Q: What surface of the target does the binder cover?

A: The target is 50S ribosomal protein L30 from Alphaproteobacteria, and the binder, a nanobody, covers a helical face and the strand beside it. Every complex discussed here is a computed model, and every binding outcome is a prediction drawn from those models.

Q: The target sequence is: MPFRTLEERPKGQTITLEQVASPARRPASQEQILIGLGLNKLHRRSTLQNSDAVWGMVCKVRHMVRVVNEAPTA

The starting nanobody is: QVQLQESGGGLVQAGSSLRLACAATGSFRMILKMGWYRQAPGKQRGMVAIIDLLGDTNYADSVKGRFTISRDNAKNTVYLQMNSLKPEDTATYYCHALPLTREGGIYIEREYWGQGTQVTVSS

A model of the two together, with the target as the first chain:
């Protein structure tokens, strides 16, 4: 398959993401999701509550983010 | 500190239409879901319609085909168009929102409710 299997949802209380691709040339809604997740440039990290709604948004932009196993950055 | 301001309620006759609006203000990144719940006296508060950030909707069976939810992401406002109103639609209608807010270095979804707006449908 040309794409990785959807990353497994983290089991802890939080999800930490890193932006690994630019939203350039993508629908504005996907950029809006990244910004709402706290991601506004490559390599930025954001930590969010691990809820069904948050994970659903992560899946919408999965091609631009990766899940990181780290505590929230200060 | 998210505030929800409802408007558009009132007293109407059966078969009439009303449009409710709810504007969200305050400190948040985005609102994952917005919607409307209603509560008649002596009953539990129940879902009427919800809409997520991408426009996907879900309706209670009792309002399907009559009510339409929409949102304006630029204004952080949700609307409920209520057509063909019936006396059983009489209730206090509450705006509901799930914004992401930053607390303690992480983004947390929190549940917020409006104060409610009365919709009364006379026969």
């Amino acid at each position: 398959m040309p794409f990785r299997t959807l990353e497994e949802r983290p089991k802890g209380q939080t999800i930490t993401l890193e932006q690994v691709a630019s939203p350039a040339r993508r629908p504005a809604s996907q950029e809006q999701i990244l910004i709402g997740l706290g991601l506004n440039k490559l390599h930025r990290r954001s930590t969010l509550q691990n809820s069904d709604a948050v994970w659903g948004m992560v899946c919408k932009v999965r091609h631009m983010v990766r899940v990181v196993n780290e505590a929230p950055t200060a | 500190q998210v505030q929800l301001q409802e408007s558009g309620g009132g007293l109407v006759q059966a078969g009439s239409s009303l449009r409710l609006a709810c504007a969200a203000t305050g400190s948040f990144r985005m609102i994952l879901k917005m919607g409307w719940y209603r509560q008649a006296p002596g009953k539990q508060r129940g879902m009427v319609a919800i809409i997520d950030l991408l426009g996907d909707t879900n309706y209670a069976d009792s309002v399907k085909g009559r009510f339409t939810i929409s949102r304006d992401n630029a204004k952080n406002t949700v609307y409920l168009q209520m057509n063909s109103l019936k006396p059983e639609d009489t209730a206090t209608y509450y705006c509901h929102a799930l914004p992401l807010t930053r607390e303690g270095g992480i983004y947390i979804e929190r549940e917020y409710w409006g104060q409610g707006t009365q919709v009364t449908v006379s026969s």

Numbering runs sequentially along each chain, with no antibody scheme. What does L to F at position 53, in the binder's CDR2, do?

A: Predicted affinity rises, making this the best design so far, the base and benchmark for what follows. The starting nanobody has no reliable pose, whereas F53 rests against target Q32, I33 and M57. The larger ring probably covers this mostly nonpolar patch better.

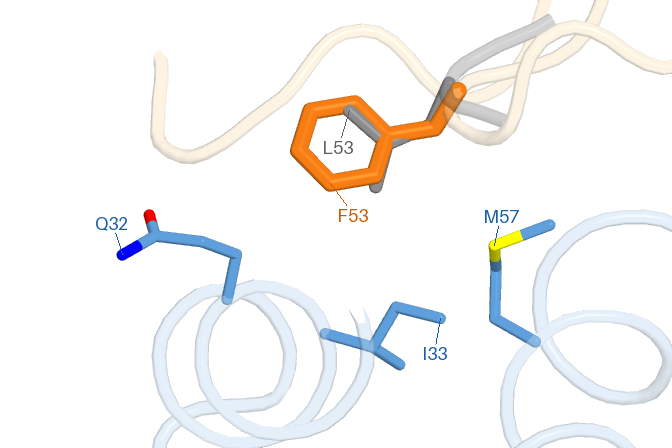
L to F at position 53, with the old side chain gray, the new one orange, and target Q32, I33 and M57 blue. Here and below, any dashes link polar atoms that lie close in one sampled model; a bond that most other predictions lack is treated as absent in the text.

Q: What about Y to K at position 107, in CDR3?

A: The mutant ranks lower and is dropped. Y107 lies against target G38 and L48, and its backbone hydrogen-bonds to that of strand residues T47 and Q49. With lysine the binder cannot be placed reliably, perhaps because a charge suits this spot poorly.

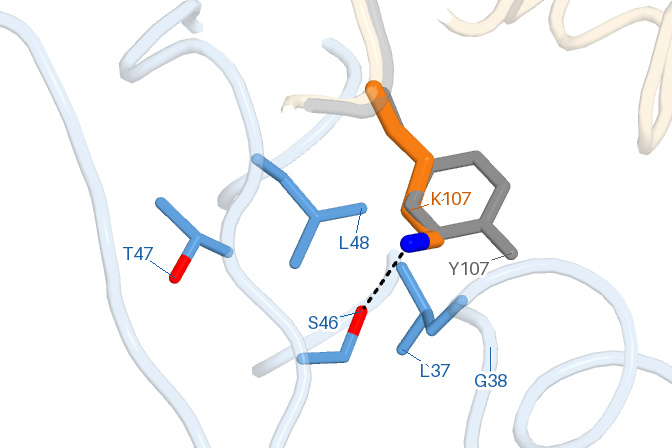
Y to K at position 107, near target G38, T47 and L48.

Q: And D to T at position 56, in CDR2, with Y to R at position 107?

A: Predicted affinity falls sharply, so neither stays. The edits remove D56's salt bridge to target K60 and the ring against G38 and L48, and the pose becomes uncertain. Either could be responsible.

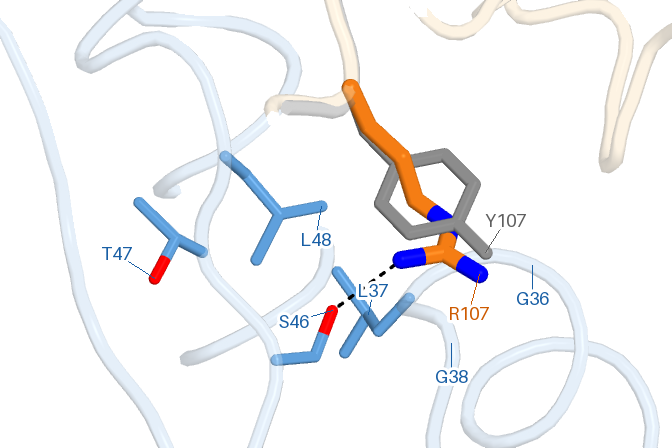
Y to R at position 107, near target L37, G38 and L48.

Q: How does Y to H at position 107 fare?

A: It ranks about level, and tyrosine stays. Histidine keeps the backbone pairing and the contact with target L48, while trading G38 for a hydrogen bond to S46, apparently an even exchange.

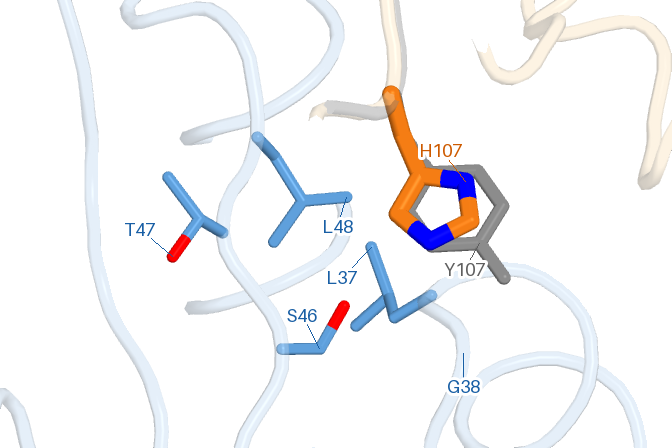
Y to H at position 107, near target G38, S46 and L48.

Q: What comes of E to D at position 109, in CDR3?

A: This ranks higher and is carried forward. Both residues hydrogen-bond to target S51 and, through the backbone, to Q49, though the shorter aspartate no longer packs against S51. Binder L32 gains target V54 and M57, while binder M30 loses L37. The benefit may come from this resettling.

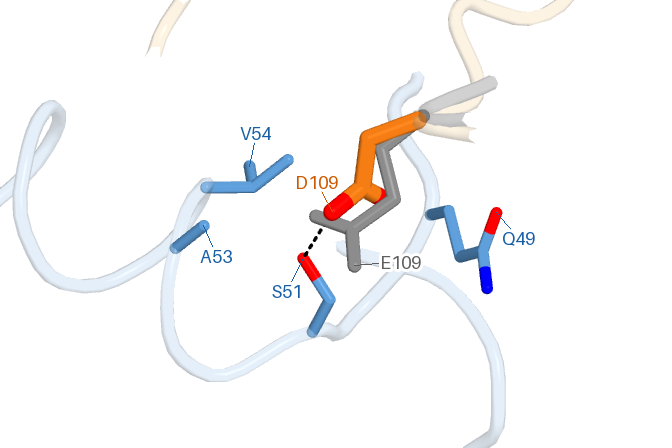
E to D at position 109, near target Q49 and S51.

Q: Suppose L to P at position 32, in CDR1, comes with D to G at position 109?

A: The pair ranks far lower and is discarded. Proline keeps target A53 and M57 but loses V54, and glycine gives up the hydrogen bond to S51. Gains from binder D52 to K60 and F53 to M57 seem not to compensate. This mutant cannot separate the two edits.

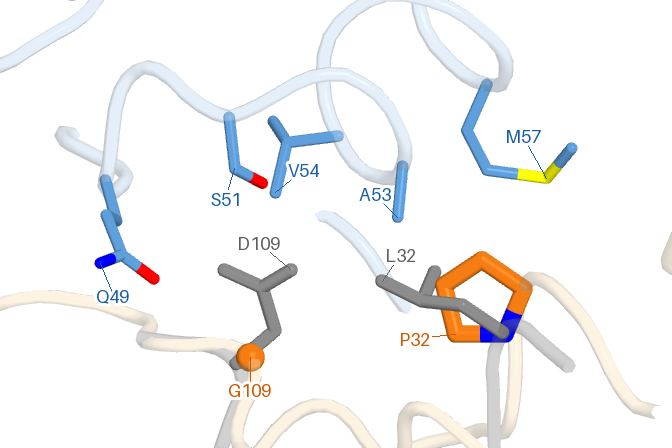
L to P at position 32 and D to G at position 109, near target S51, A53, V54 and M57.

Q: What about F to L at position 53 with L to F at position 100, in CDR3?

A: Predicted affinity falls steeply, and both are left behind. Beforehand, F53 touches target Q32 and I33, and L100 touches L37. Afterward there is no dependable pose to show which edit matters.

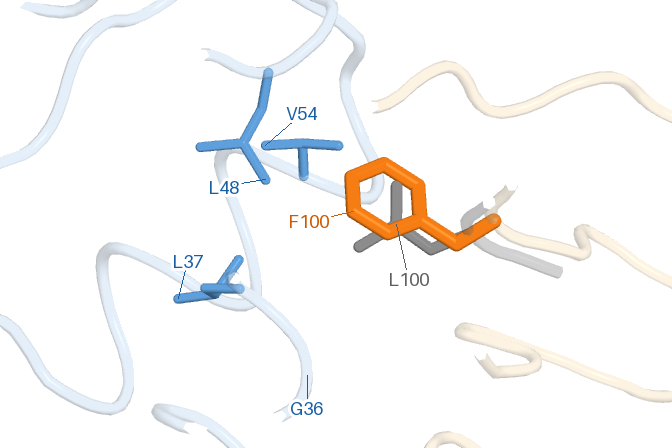
L to F at position 100, near target L37, L48 and V54.

Q: And Y to I at position 107?

A: Predicted affinity rises, giving a new best design so far. Isoleucine keeps the strand pairing and target L48, and reaches L37 in place of G38. Its branched, nonpolar side chain plausibly fits well against the two leucines. Binder R29 also gains a hydrogen bond to the backbone of target G36, and binder M30 meets I33.

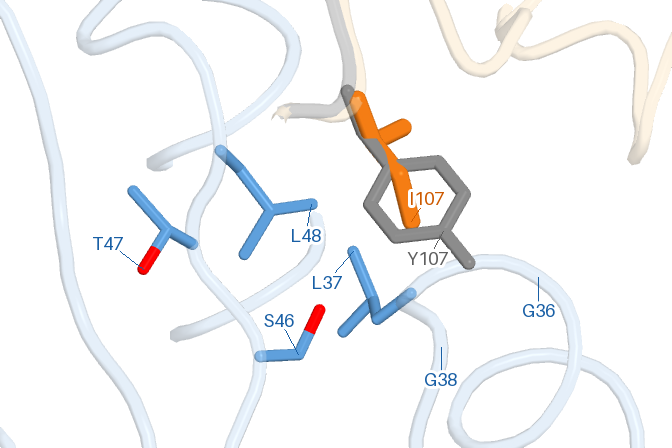
Y to I at position 107, near target L37, G38 and L48.

Q: In CDR1, what happens with M to L at position 30 plus L to P at position 32?

A: The mutant ranks higher, and both are kept. L30 holds methionine's contacts with target I33 and G36 and adds M57, while P32 keeps A53 and M57 but loses V54. Binder F53 gains target S29, and binder L98 gains A53. Neither edit can be credited alone, but proline is evidently tolerated here, which casts suspicion on the glycine in its earlier pairing.

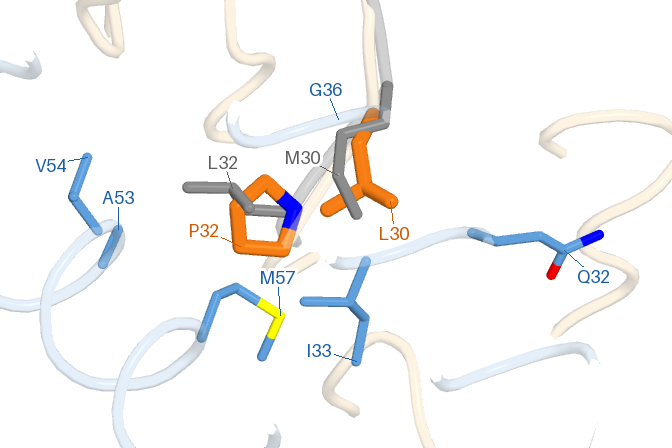
M to L at position 30 and L to P at position 32, near target I33, G36, A53 and M57.

Q: What does I to A at position 107 do?

A: It ranks much lower, so isoleucine stays. Alanine retains the backbone bonds and target L48 but falls short of L37. Binder R29 loses its bond to G36, L30 loses M57 and F53 loses S29, suggesting that isoleucine helps seat the other loops.

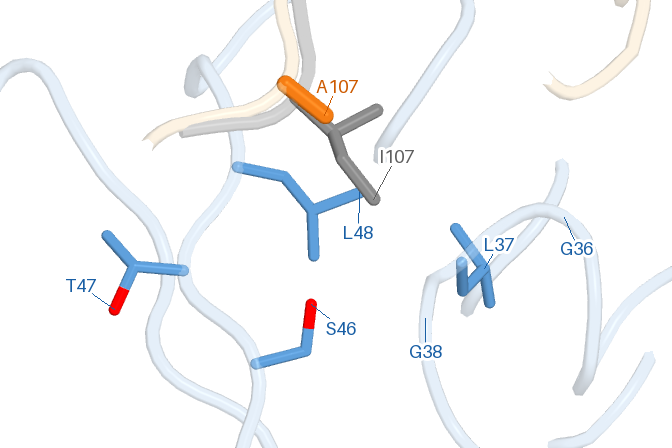
I to A at position 107, near target L37 and L48.

Q: And F to L at position 53, by itself?

A: There is a large fall in predicted affinity, and F53 remains. Leucine still meets target I33 and M57 but not S29 or Q32, and binder L98 leaves target A53. The ring's breadth appears to matter.

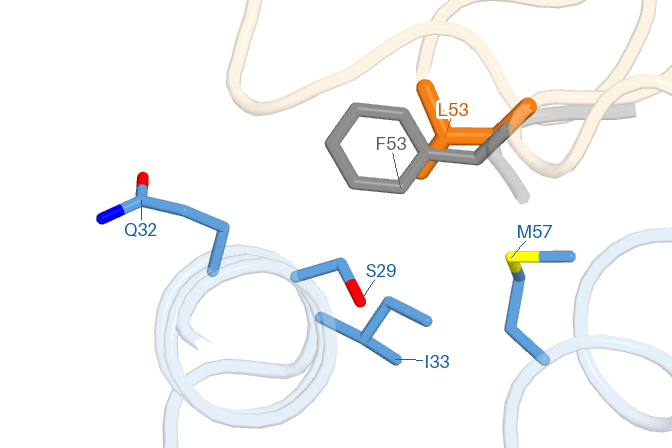
F to L at position 53, near target S29, Q32, I33 and M57.

Q: How about L to D at position 30 with D to Y at position 52, in CDR2?

A: Together they rank far lower and are dropped. D30 keeps only target M57, losing I33 and G36. Y52 forfeits the salt bridge to K60 and finds no lasting partner, and binder F53 loses S29. Both the charge on a nonpolar patch and the broken ion pair could contribute.

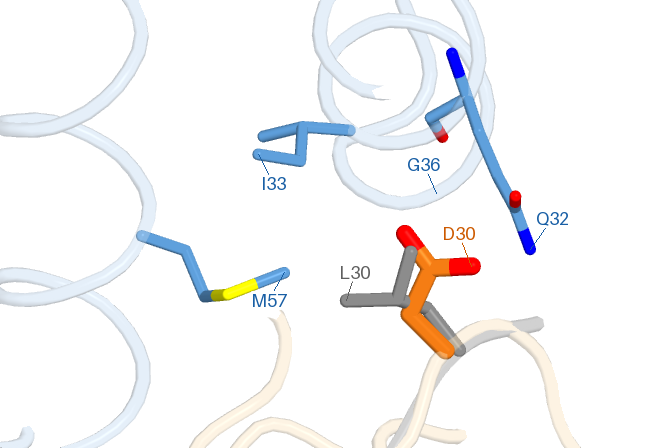
L to D at position 30, near target I33, G36 and M57.

Q: What if the only edit is L to S at position 30?

A: Predicted affinity falls a long way, so leucine is retained. The small, polar serine leaves target I33 and only grazes G36 and M57. Binder F53 loses S29 and M57, and L98 loses target A53, so L30 probably supports the surrounding packing too.

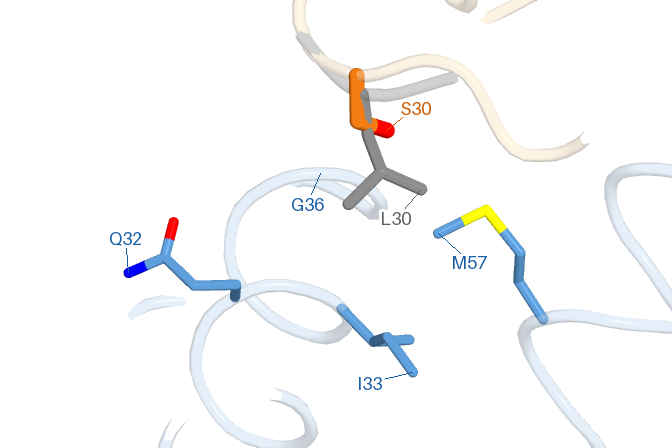
L to S at position 30, near target I33, G36 and M57.

Q: Where does I to G at position 107 rank?

A: Far lower, and it is set aside. The backbone pairing survives, but this position's packing against target L37 and L48 disappears, along with the same R29, L30 and F53 contacts lost with alanine. Binder L100 now touches both leucines and I106 touches L48, apparently a poor substitute.

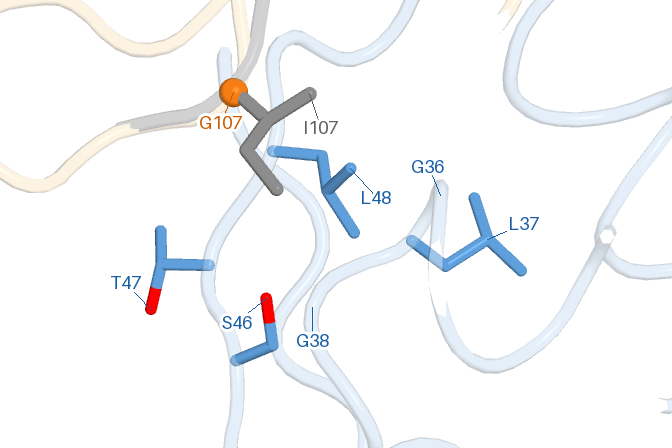
I to G at position 107, near target L37, T47 and L48.

Q: And I to M at position 107?

A: Predicted affinity falls heavily, and isoleucine stays. Methionine keeps the backbone bonds and target L48 but misses L37. Binder I106 gains L48, while L30 loses M57 and I108 loses Q49. Shape seems to count as well as nonpolar character.

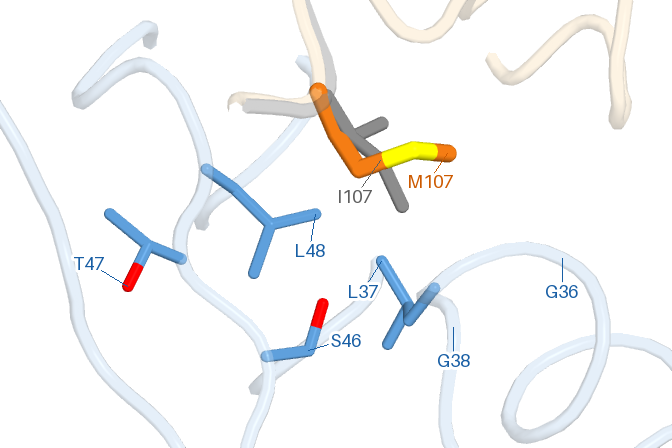
I to M at position 107, near target L37 and L48.

Q: What follows from P to M at position 32?

A: The mutant ranks lower, so proline remains. Methionine adds target V54 to A53 and M57, but binder L30 and F53 both lose M57. The longer side chain may crowd them away.

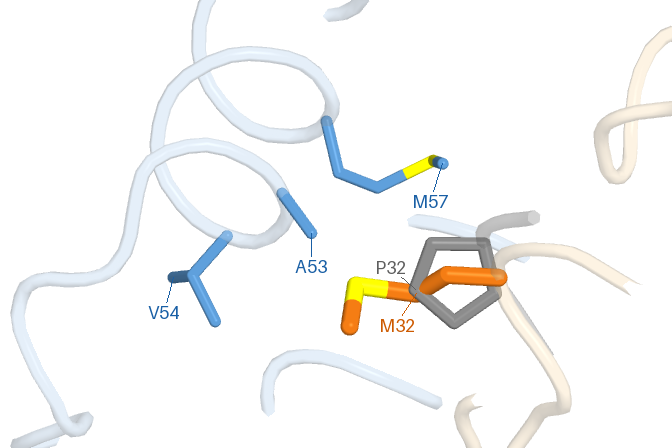
P to M at position 32, near target A53, V54 and M57.

Q: What about I to Q at position 107?

A: It ranks far lower and is not kept. Glutamine preserves the strand pairing and target L48 but loses L37. Binder R29's bond to G36 and I108's contact with Q49 also go. A flexible, polar side chain probably fits the leucines poorly.

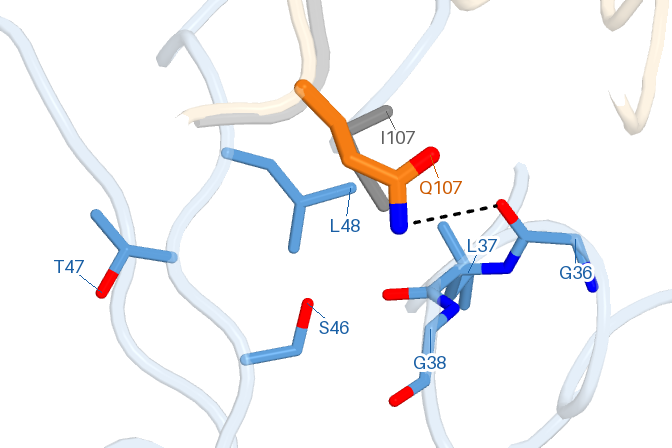
I to Q at position 107, near target G36, L37 and L48.

Q: Which design is best overall?

A: The one carrying L30, P32, F53, I107 and D109. It ranks far higher than the start, and its interface is modelled with confidence.

Its sequence is: QVQLQESGGGLVQAGSSLRLACAATGSFRLIPKMGWYRQAPGKQRGMVAIIDFLGDTNYADSVKGRFTISRDNAKNTVYLQMNSLKPEDTATYYCHALPLTREGGIIIDREYWGQGTQVTVSS

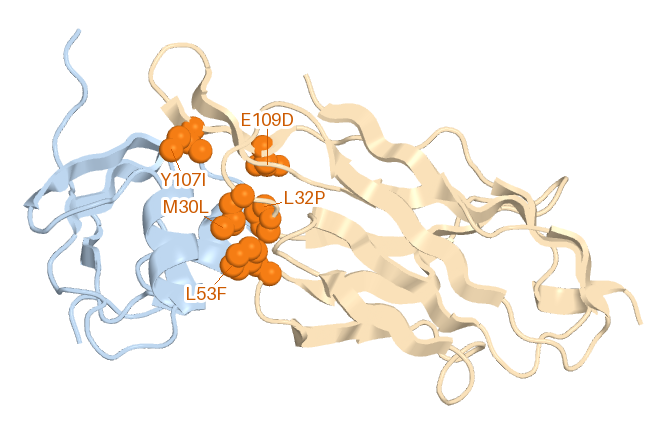
The whole final complex, with the target pale blue, the binder pale orange and side chains that differ from the start as orange spheres.

Q: So what does this target want from a binder?

A: The predictions favor nonpolar cover over target I33 and M57, from leucine at binder position 30 and phenylalanine at 53, with compact proline preferred to methionine at 32. In CDR3 they favor backbone pairing with target T47 and Q49, and isoleucine at 107 against L37 and L48. Polar contacts complete the modelled interface: aspartate, preferred to glutamate at 109, bonds to target S51, R29 bonds to the backbone of I35 and G36, and D52 and D56 pair with K60, though no mutant isolates those last three binder residues.

They disfavor serine at 30, leucine at 53, and tiny, positively charged or long flexible side chains at 107, where backbone pairing without a well-fitted side chain does not sustain predicted affinity.